# An antibody Fv against the molybdopterin synthase sulfur carrier subunit

The surface that this Fv covers has a charged edge, a hydrophobic patch built from strands and their neighboring loops, and a stretch of C-terminal tail. It belongs to the sulfur carrier subunit of bacterial molybdopterin synthase. None of the binders here has been made or assayed: structures and outcomes alike are computed.

Target sequence: MKTIKIRYFAMLREETGKDWEDLKTNASNLVELFDELKGLYHFSLPREALRAAVNNSFCDWQEQLVDGSEVVLVPPVAGG

Starting design: VH: QVQLKESGPDLVQPSQTLSLTCTVSGFSLTSYAVHWVRQPPGKGLEWVGTLRPKGSTYYNSALKSRLSISRDTSKNQVFLKLSSLETEDTAMYYCTRGPQFSYDGGILDYWGQGTSVTVSS VL: DIQMTQTTSSLSASLGDRVTFSCRASQDVRDDLNWYQQKPDGTVKLLIFYAIFRVSGVPSRFSGSGSGTDYSLTIANLEQEDFATYFCQQDDSYPVTFGSGTKLEIK

Co-folded model of the target and the binder:
């Protein structure tokens, strides 16, 4: 069991009703975390439409989560 | 590829109506917001207004009484009309793409080249 | 309306220098803070969104930081193409508002 901070933007902020939250989770990577969050909030965007960042760095969805990680799910921003 | 291009007259007279067209490609006007932003000579950027994907508009309050933004989705065009022109409306006018799913503001990820408009008698 | 303040109108620097641009919002903008580059020819492009994230293709020498009301853009190891005007912009709420810009000039 770990505690992570999740920050939300754009429509994810609307779908969660939150700017951010501390979440207790057993998810070991971002794929598992996203599946948990999608089950909780029923996000309209699929994982493939989003990018993930951990501690302010974009990373692969298999990135391992450790206690105290800050996670951001970034909706599509075209621009290169 | 995403592109926006502004077109319209480069010189207009006070009291006339400015009519500008933004022609877009590479995205749908029903999926993304389009903003108009202007820059007076030697000054910063000023937001003019937004046309949202669902067709609603939101205008800069200082311009609202003279401003109309509309679109023709079949021609991929967004229109700006600014009536009762003043010399202070002289500026570079840009159209720019806003977010796909947000109505709380805009990340302006693609910009047109801008079109220069001079309001002078 | 949320006022965006960039108190410095111009900065002078040399190639290879590190510069930092400051931007202050009149209220918390919840990291809905974007940075734009305007080249002398008038071309504008988005560099940074959500305070810290670089747009794809923007060089890693550009970085954003800050939270709440205080935000910064830093350019490390300045190159010739970086001499331009930089604007901050909030998109937390309408109306969308911009800072007045900071022009970076070659020393």
């Amino acid at each position: 069991m770990k505690t992570i901070k999740i920050r939300y933007f754009a429509m994810l902020r609307e779908e969660t009703g939150k700017d951010w939250e501390d979440l207790k989770t057993n998810a070991s990577n971002l794929v598992e975390l996203f599946d948990e969050l999608k089950g909780l909030y029923h996000f309209s965007l699929p994982r493939e439409a989003l990018r993930a960042a951990v501690n302010n760095s974009f990373c692969d969805w298999q990135e391992q989560l450790v206690d105290g990680s800050e996670v951001v799910l970034v909706p599509p921003v075209a621009g290169g | 590829q995403v592109q926006l291009k502004e077109s319209g007259p480069d010189l207009v007279q006070p009291s006339q109506t400015l009519s500008l067209t933004c022609t877009v490609s590479g995205f749908s006007l029903t999926s993304y917001a389009v903003h108009w932003v202007r820059q007076p000579p030697g000054k910063g950027l000023e937001w003019v207004g937004t046309l949202r994907p669902k067709g609603s508009t939101y205008y800069n309050s200082a311009l609202k009484s003279r401003l109309s933004i509309s679109r023709d989705t079949s021609k991929n065009q967004v229109f700006l009309k600014l009536s009762s022109l003043e010399t202070e409306d002289t500026a570079m006018y840009y159209c720019t793409r806003g977010p796909q799913f947000s109505y709380d503001g805009g990340i302006l990820d693609y910009w047109g080249q801008g079109t220069s408009v001079t309001v002078s008698s | 309306d949320i006022q965006m303040t960039q108190t410095t109108s111009s900065l002078s620097a040399s190639l290879g220098d590190r510069v930092t641009f400051s931007c202050r919002a009149s209220q918390d903008v919840r990291d809905d803070l974007n940075w734009y580059q305007q080249k002398p020819d008038g071309t504008v492009k988005l560099l940074i969104f959500y305070a810290i994230f670089r747009v794809s293709g923007v060089p890693s020498r550009f970085s954003g930081s800050g939270s709440g009301t205080d935000y910064s853009l830093t350019i490390a190891n300045l190159e010739q193409e970086d001499f331009a005007t930089y604007f901050c912009q909030q998109d937390d709420s309408y109306p969308v508002t911009f800072g007045s810009g900071t022009k970076l000039e070659i020393k």

Numbering is sequential along each chain, not by an antibody scheme. Binder residues are marked VH or VL, and all others belong to the target.

In the starting model, CDR-L1 meets the charged edge, where VL R30, VL D31 and VL D32 form salt bridges with target D19, R7 and R13, respectively. VL F49, VL Y50 and VL F53 cover the hydrophobic patch. CDR-H3 and the end of CDR-L2 lie along the tail, from V77 to G80. Each variant is made from the running best and compared with it, beginning with this design.

## The hydrophobic patch and the tail

With VH D109T + VL Y50R + VL F53T, predicted binding is much weaker. Before the swaps, VH D109 hydrogen-bonds to the backbone of target A78, VL Y50 rests on F9, and VL F53 lies against A53, F58, V72 and V74. Afterward, the Fv cannot be placed reliably. Trading aromatic rings for charged and polar groups plausibly suits this greasy surface poorly, but no single swap can be blamed.

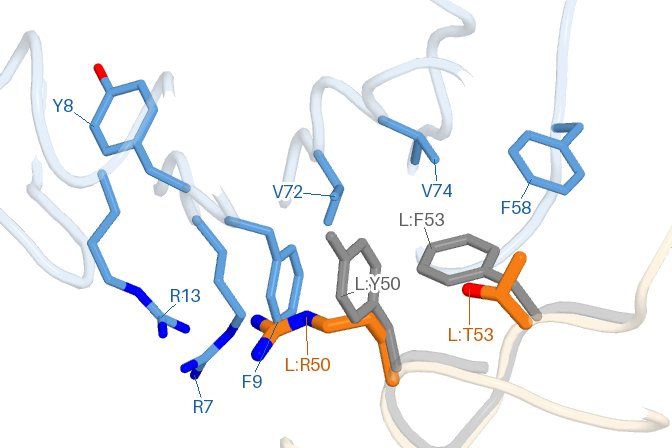
VL F53T and VL Y50R are laid onto the earlier pose near target R7, Y8, F9, R13, F58, V72 and V74, with old side chains gray, new ones orange and target residues blue. These views use one predicted model apiece and draw its polar contacts as dashes; the text follows the consensus of the predictions, so the two can differ.

The variant VH D109S + VL F53I + VL S56R ranks worse. VH S109 loses the hydrogen bond to target A78 and only grazes the tail, while VL I53 keeps just F58 from the phenylalanine's partners. VL R56 still touches G80, but it gives up the serine's hydrogen bond there and brings a positive charge near target R51. Any of these changes could contribute.

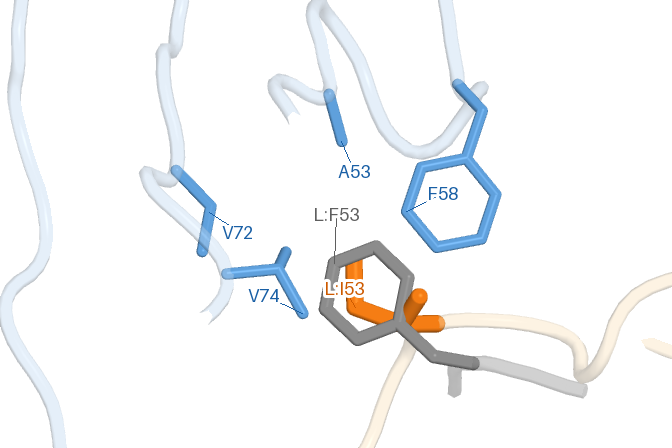
VL F53I is shown with target A53, F58, V72 and V74.

On its own, VL F53W lowers predicted affinity. Tryptophan retains target A53, F58 and V72, adds N56 and S57, and loses V74; nearby, VL Y50 gains P75. The larger ring may fit the patch less comfortably, so touching more residues need not mean better packing.

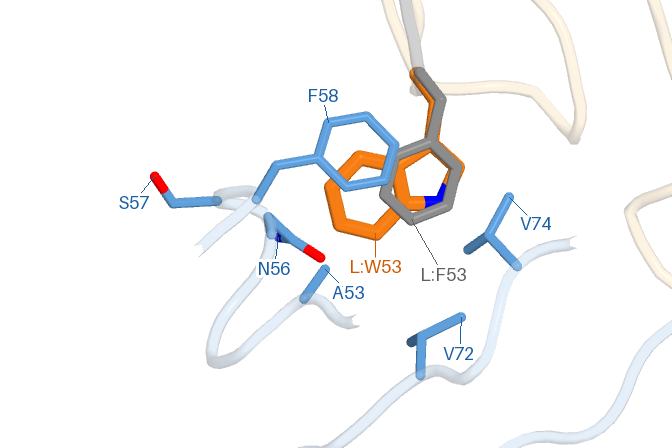
VL F53W appears among target A53, N56, S57, F58, V72 and V74.

Farther along CDR-L2, VL V55Q is expected to hurt. Valine sits against target G79, whereas glutamine merely brushes A78, and the Fv shifts on the target. A compact nonpolar side chain seems to support the tail better than this longer, polar one.

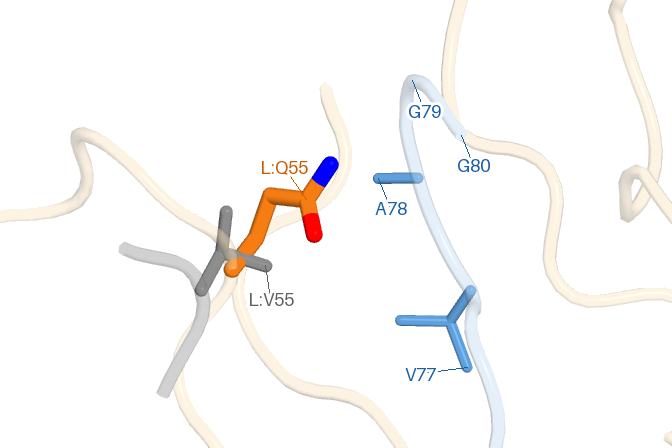
VL V55Q is shown beside target V77, A78, G79 and G80.

The pair VL F49I + VL F53L ranks far worse. VL F49, a framework residue just before CDR-L2, originally contacts target V74 and V77, and VL F53 covers the adjoining part of the patch. With both rings replaced by smaller aliphatic groups, no dependable binding geometry emerges. This variant alone cannot separate the two effects.

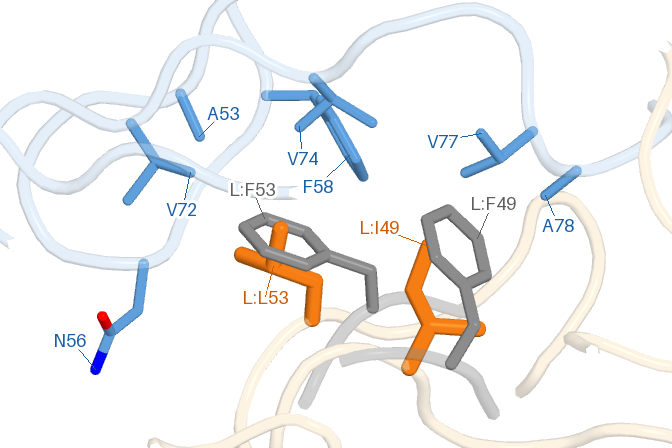
VL F49I and VL F53L are drawn with target A53, N56, F58, V72, V74, V77 and A78.

At the end of CDR-H3, VH Y110S leaves predicted binding about the same. The tyrosine's contact with target G79 gives way to a glancing one between serine and A78, and VH D104 comes near the like-charged target E14. The ring appears to contribute little. The starting design remains the running best.

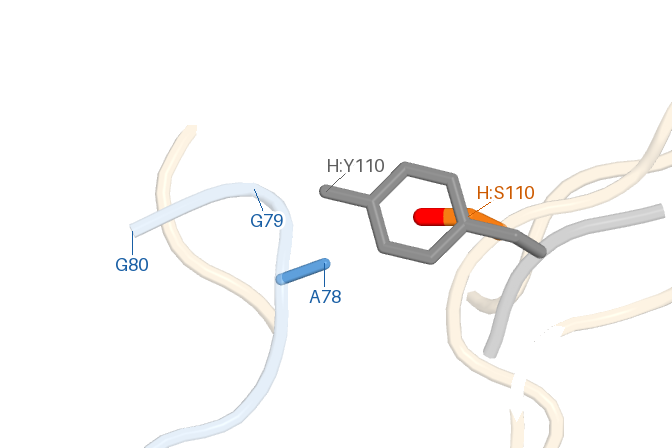
VH Y110S is shown near target A78, G79 and G80.

Taken alone, VL F53L makes predicted binding stronger, and the variant becomes the running best. Leucine keeps target F58 and picks up N56 while letting go of A53, V72 and V74, so the contacts do not readily explain the gain. Its shape may simply be easier to accommodate. The earlier pair differs from this variant only by VL F49I, which identifies that swap as the damaging one, at least alongside VL L53.

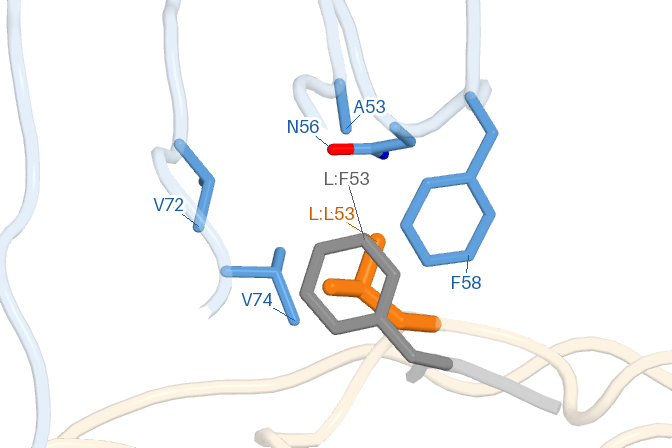
VL F53L appears with target A53, N56, F58, V72 and V74.

## CDR-H3 and the charged edge

The swap VH D104Y is computed to be strongly unfavorable. This CDR-H3 aspartate has no persistent partner on the target, yet with tyrosine in its place the complex is no longer modelled with confidence. Direct contacts offer no explanation. The aspartate may help shape the loop, or the ring may be too bulky for it.

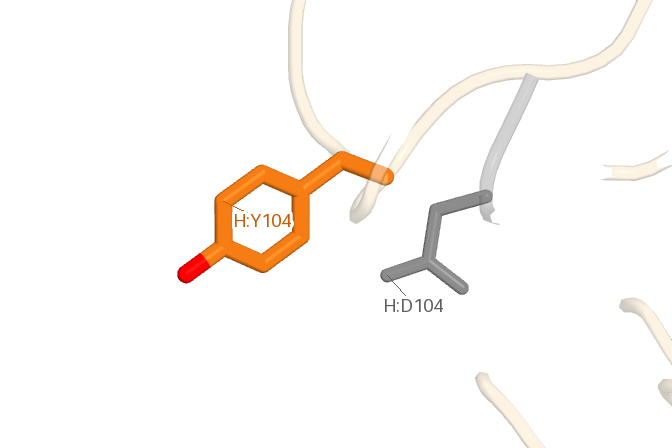
VH D104Y is laid onto the earlier pose, with no target residue close enough to be drawn.

In CDR-L1, VL R30K gives much lower predicted affinity. The arginine forms a salt bridge with target D19 and lies against R13, making a backbone hydrogen bond to it despite their like charges. The lysine variant has no trustworthy placement. Since both residues are positive, the reach and flat shape of the guanidinium group probably matter beyond its charge.

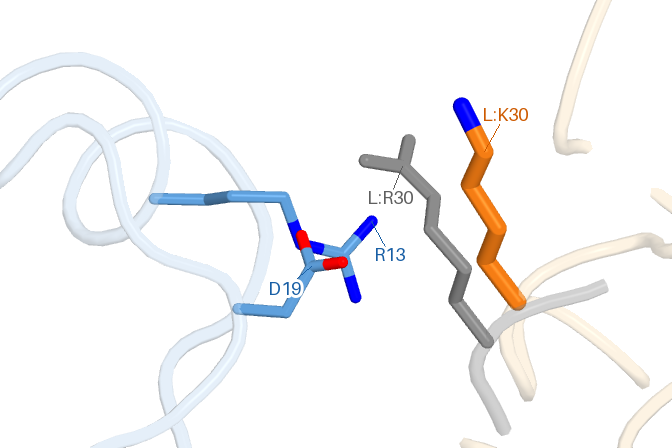
VL R30K is shown with target R13 and D19.

Combining VH Y103R + VH D104Y makes predicted binding far weaker. In the running best, VH Y103 touches target A10 and VH D104 has no lasting contact; after the swaps, the Fv's position is uncertain. Because VH D104Y does comparable harm alone, the result says little about the arginine.

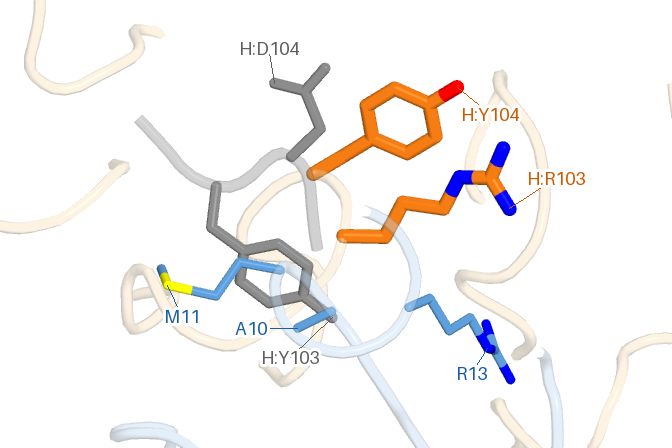
VH Y103R and VH D104Y are laid onto the earlier pose near target A10, M11 and R13.

The variant VH D104Y + VL R30K ranks far worse. The hold of VL R30 on target R13 and D19 gives way to a complex with no well-defined arrangement. Each swap is computed to be unfavorable separately, and neither compensates for the other.

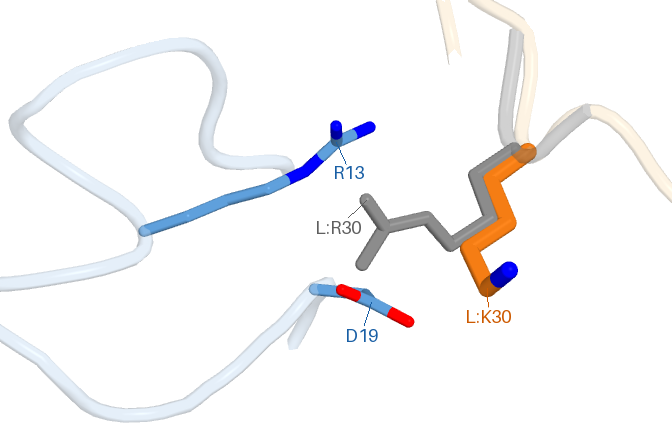
VL R30K from this pair is laid onto the earlier pose beside target R13 and D19.

## The light-chain loops and the heavy-chain rim

For VH F101D + VL I52G, predicted affinity is higher, and both swaps join VL F53L in the running best. VH F101 touches target M11 and L45 in the starting model but has no stable contact once VL L53 is present, and the aspartate has none either. VL I52 leans on N56, which glycine only skims. These contacts do not account for the improvement. Removing an unused hydrophobic ring or giving CDR-L2 more backbone freedom might help, but neither swap is isolated.

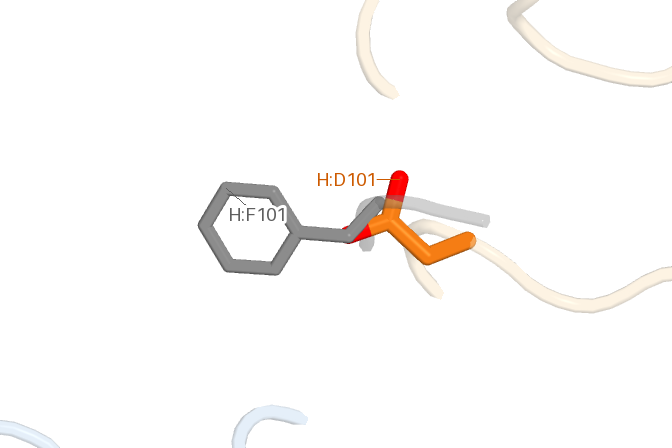
VH F101D is shown with no target residue near enough to be drawn.

On this background, VL R30K is expected to hurt severely. The arginine now rests against target D19 as well as R13, with its salt bridge and backbone hydrogen bond intact, whereas lysine again leaves the Fv without a reliable position. The preference for arginine thus survives changes elsewhere.

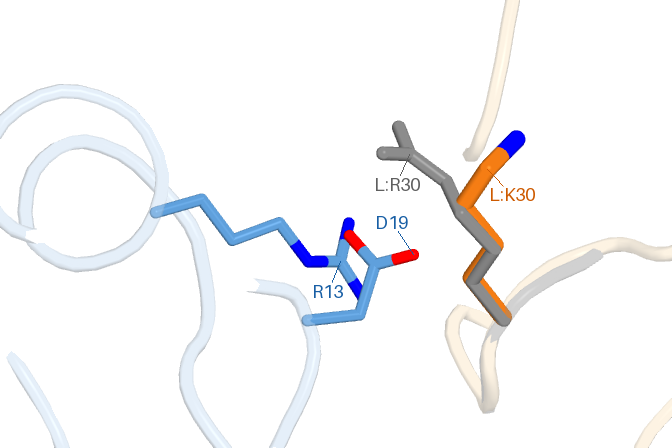
VL R30K is overlaid on the earlier pose with target R13 and D19.

Next door, VL D31Q weakens predicted binding sharply. Aspartate pairs with target R7 and touches F9, while the glutamine variant yields no convincing complex. Glutamine is longer and neutral, which suggests that this site needs a short acidic side chain facing R7.

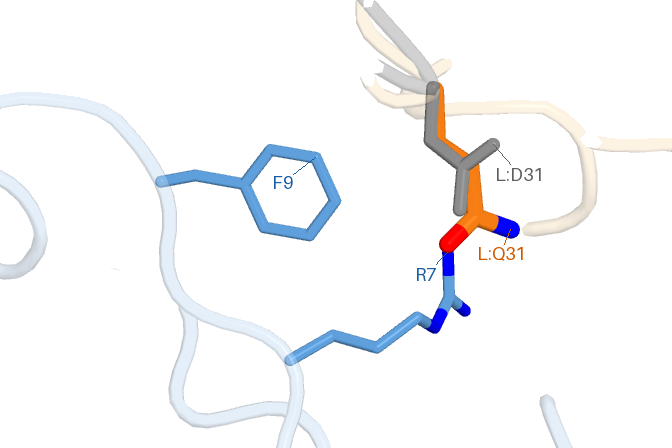
VL D31Q is laid onto the earlier pose beside target R7 and F9.

The CDR-L2 swap VL Y50I is computed to be unfavorable. Isoleucine preserves the contact with target F9, but the backbone hydrogen bond to R7 disappears, as does a salt bridge between VL D92 in CDR-L3 and target R13. The tyrosine ring may therefore help seat the light chain so that these polar pairs can form.

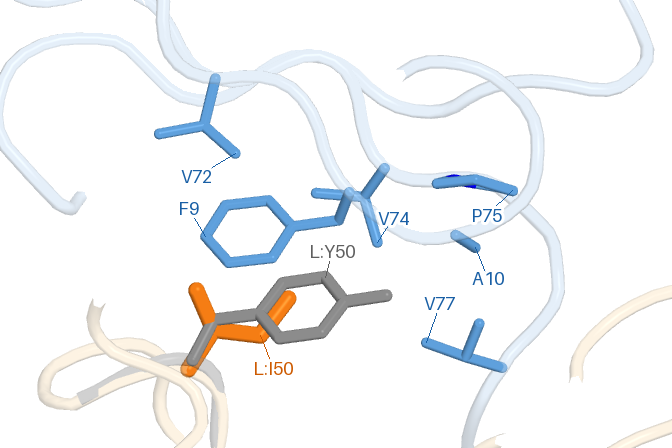
VL Y50I is drawn with target F9, A10, V72, V74, P75 and V77.

With VH R52W + VH Q100P + VH Y103R, the design ranks better, and all three swaps enter the running best. VH Y103 has no consistent target contact at this stage, whereas VH R103 forms a salt bridge with E14 on a target helix. VH position 52, in CDR-H2, has no regular partner before or after, and VH P100 drops the glutamine's faint contact with P76. The new charge pair is the most visible explanation, although the other swaps could act through loop shape and the credit cannot be divided.

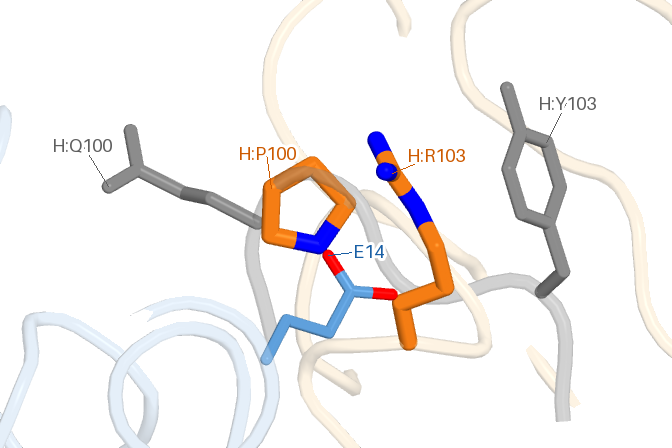
VH Y103R and VH Q100P are shown with target E14, with the old binder laid onto the new pose.

## The whole interface

The best design overall carries VH R52W + VH Q100P + VH F101D + VH Y103R + VL I52G + VL F53L. It ranks far better than the start, and its interface is predicted with confidence.

Final design: VH: QVQLKESGPDLVQPSQTLSLTCTVSGFSLTSYAVHWVRQPPGKGLEWVGTLWPKGSTYYNSALKSRLSISRDTSKNQVFLKLSSLETEDTAMYYCTRGPPDSRDGGILDYWGQGTSVTVSS VL: DIQMTQTTSSLSASLGDRVTFSCRASQDVRDDLNWYQQKPDGTVKLLIFYAGLRVSGVPSRFSGSGSGTDYSLTIANLEQEDFATYFCQQDDSYPVTFGSGTKLEIK

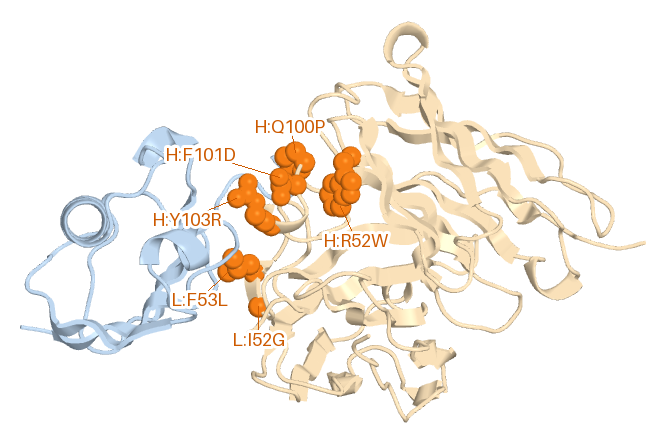
The final complex is shown with the target pale blue, the binder pale orange and side chains that differ from the start as orange spheres.

At the charged edge, the predictions favor arginine at VL 30, against target R13 and D19, and aspartate at VL 31, facing R7. Even the similar residues lysine and glutamine, respectively, are best avoided. VL D32 and VL D92 complete the modelled network at R13, although neither is varied.

On the hydrophobic patch, they favor aromatic rings at VL 49 and VL 50 and leucine at VL 53. In the final model, VL F49 covers target F58 and V74, VL Y50 covers F9 and V77, and VL L53 meets A53, N56, F58 and V72. Isoleucine at VL 49 or VL 50, or tryptophan at VL 53, is expected to hurt.

Along the tail, VH P99 and VH I107 supply nonpolar contact with target V77, and VH D109 hydrogen-bonds to the backbone of G79, while the ring at VH 110 appears dispensable. Arginine at VH 103, opposite E14, is favored as part of a combination. The predictions also favor keeping valine over glutamine at VL 55 and aspartate over tyrosine at VH 104: a residue with little direct contact is not necessarily free to change.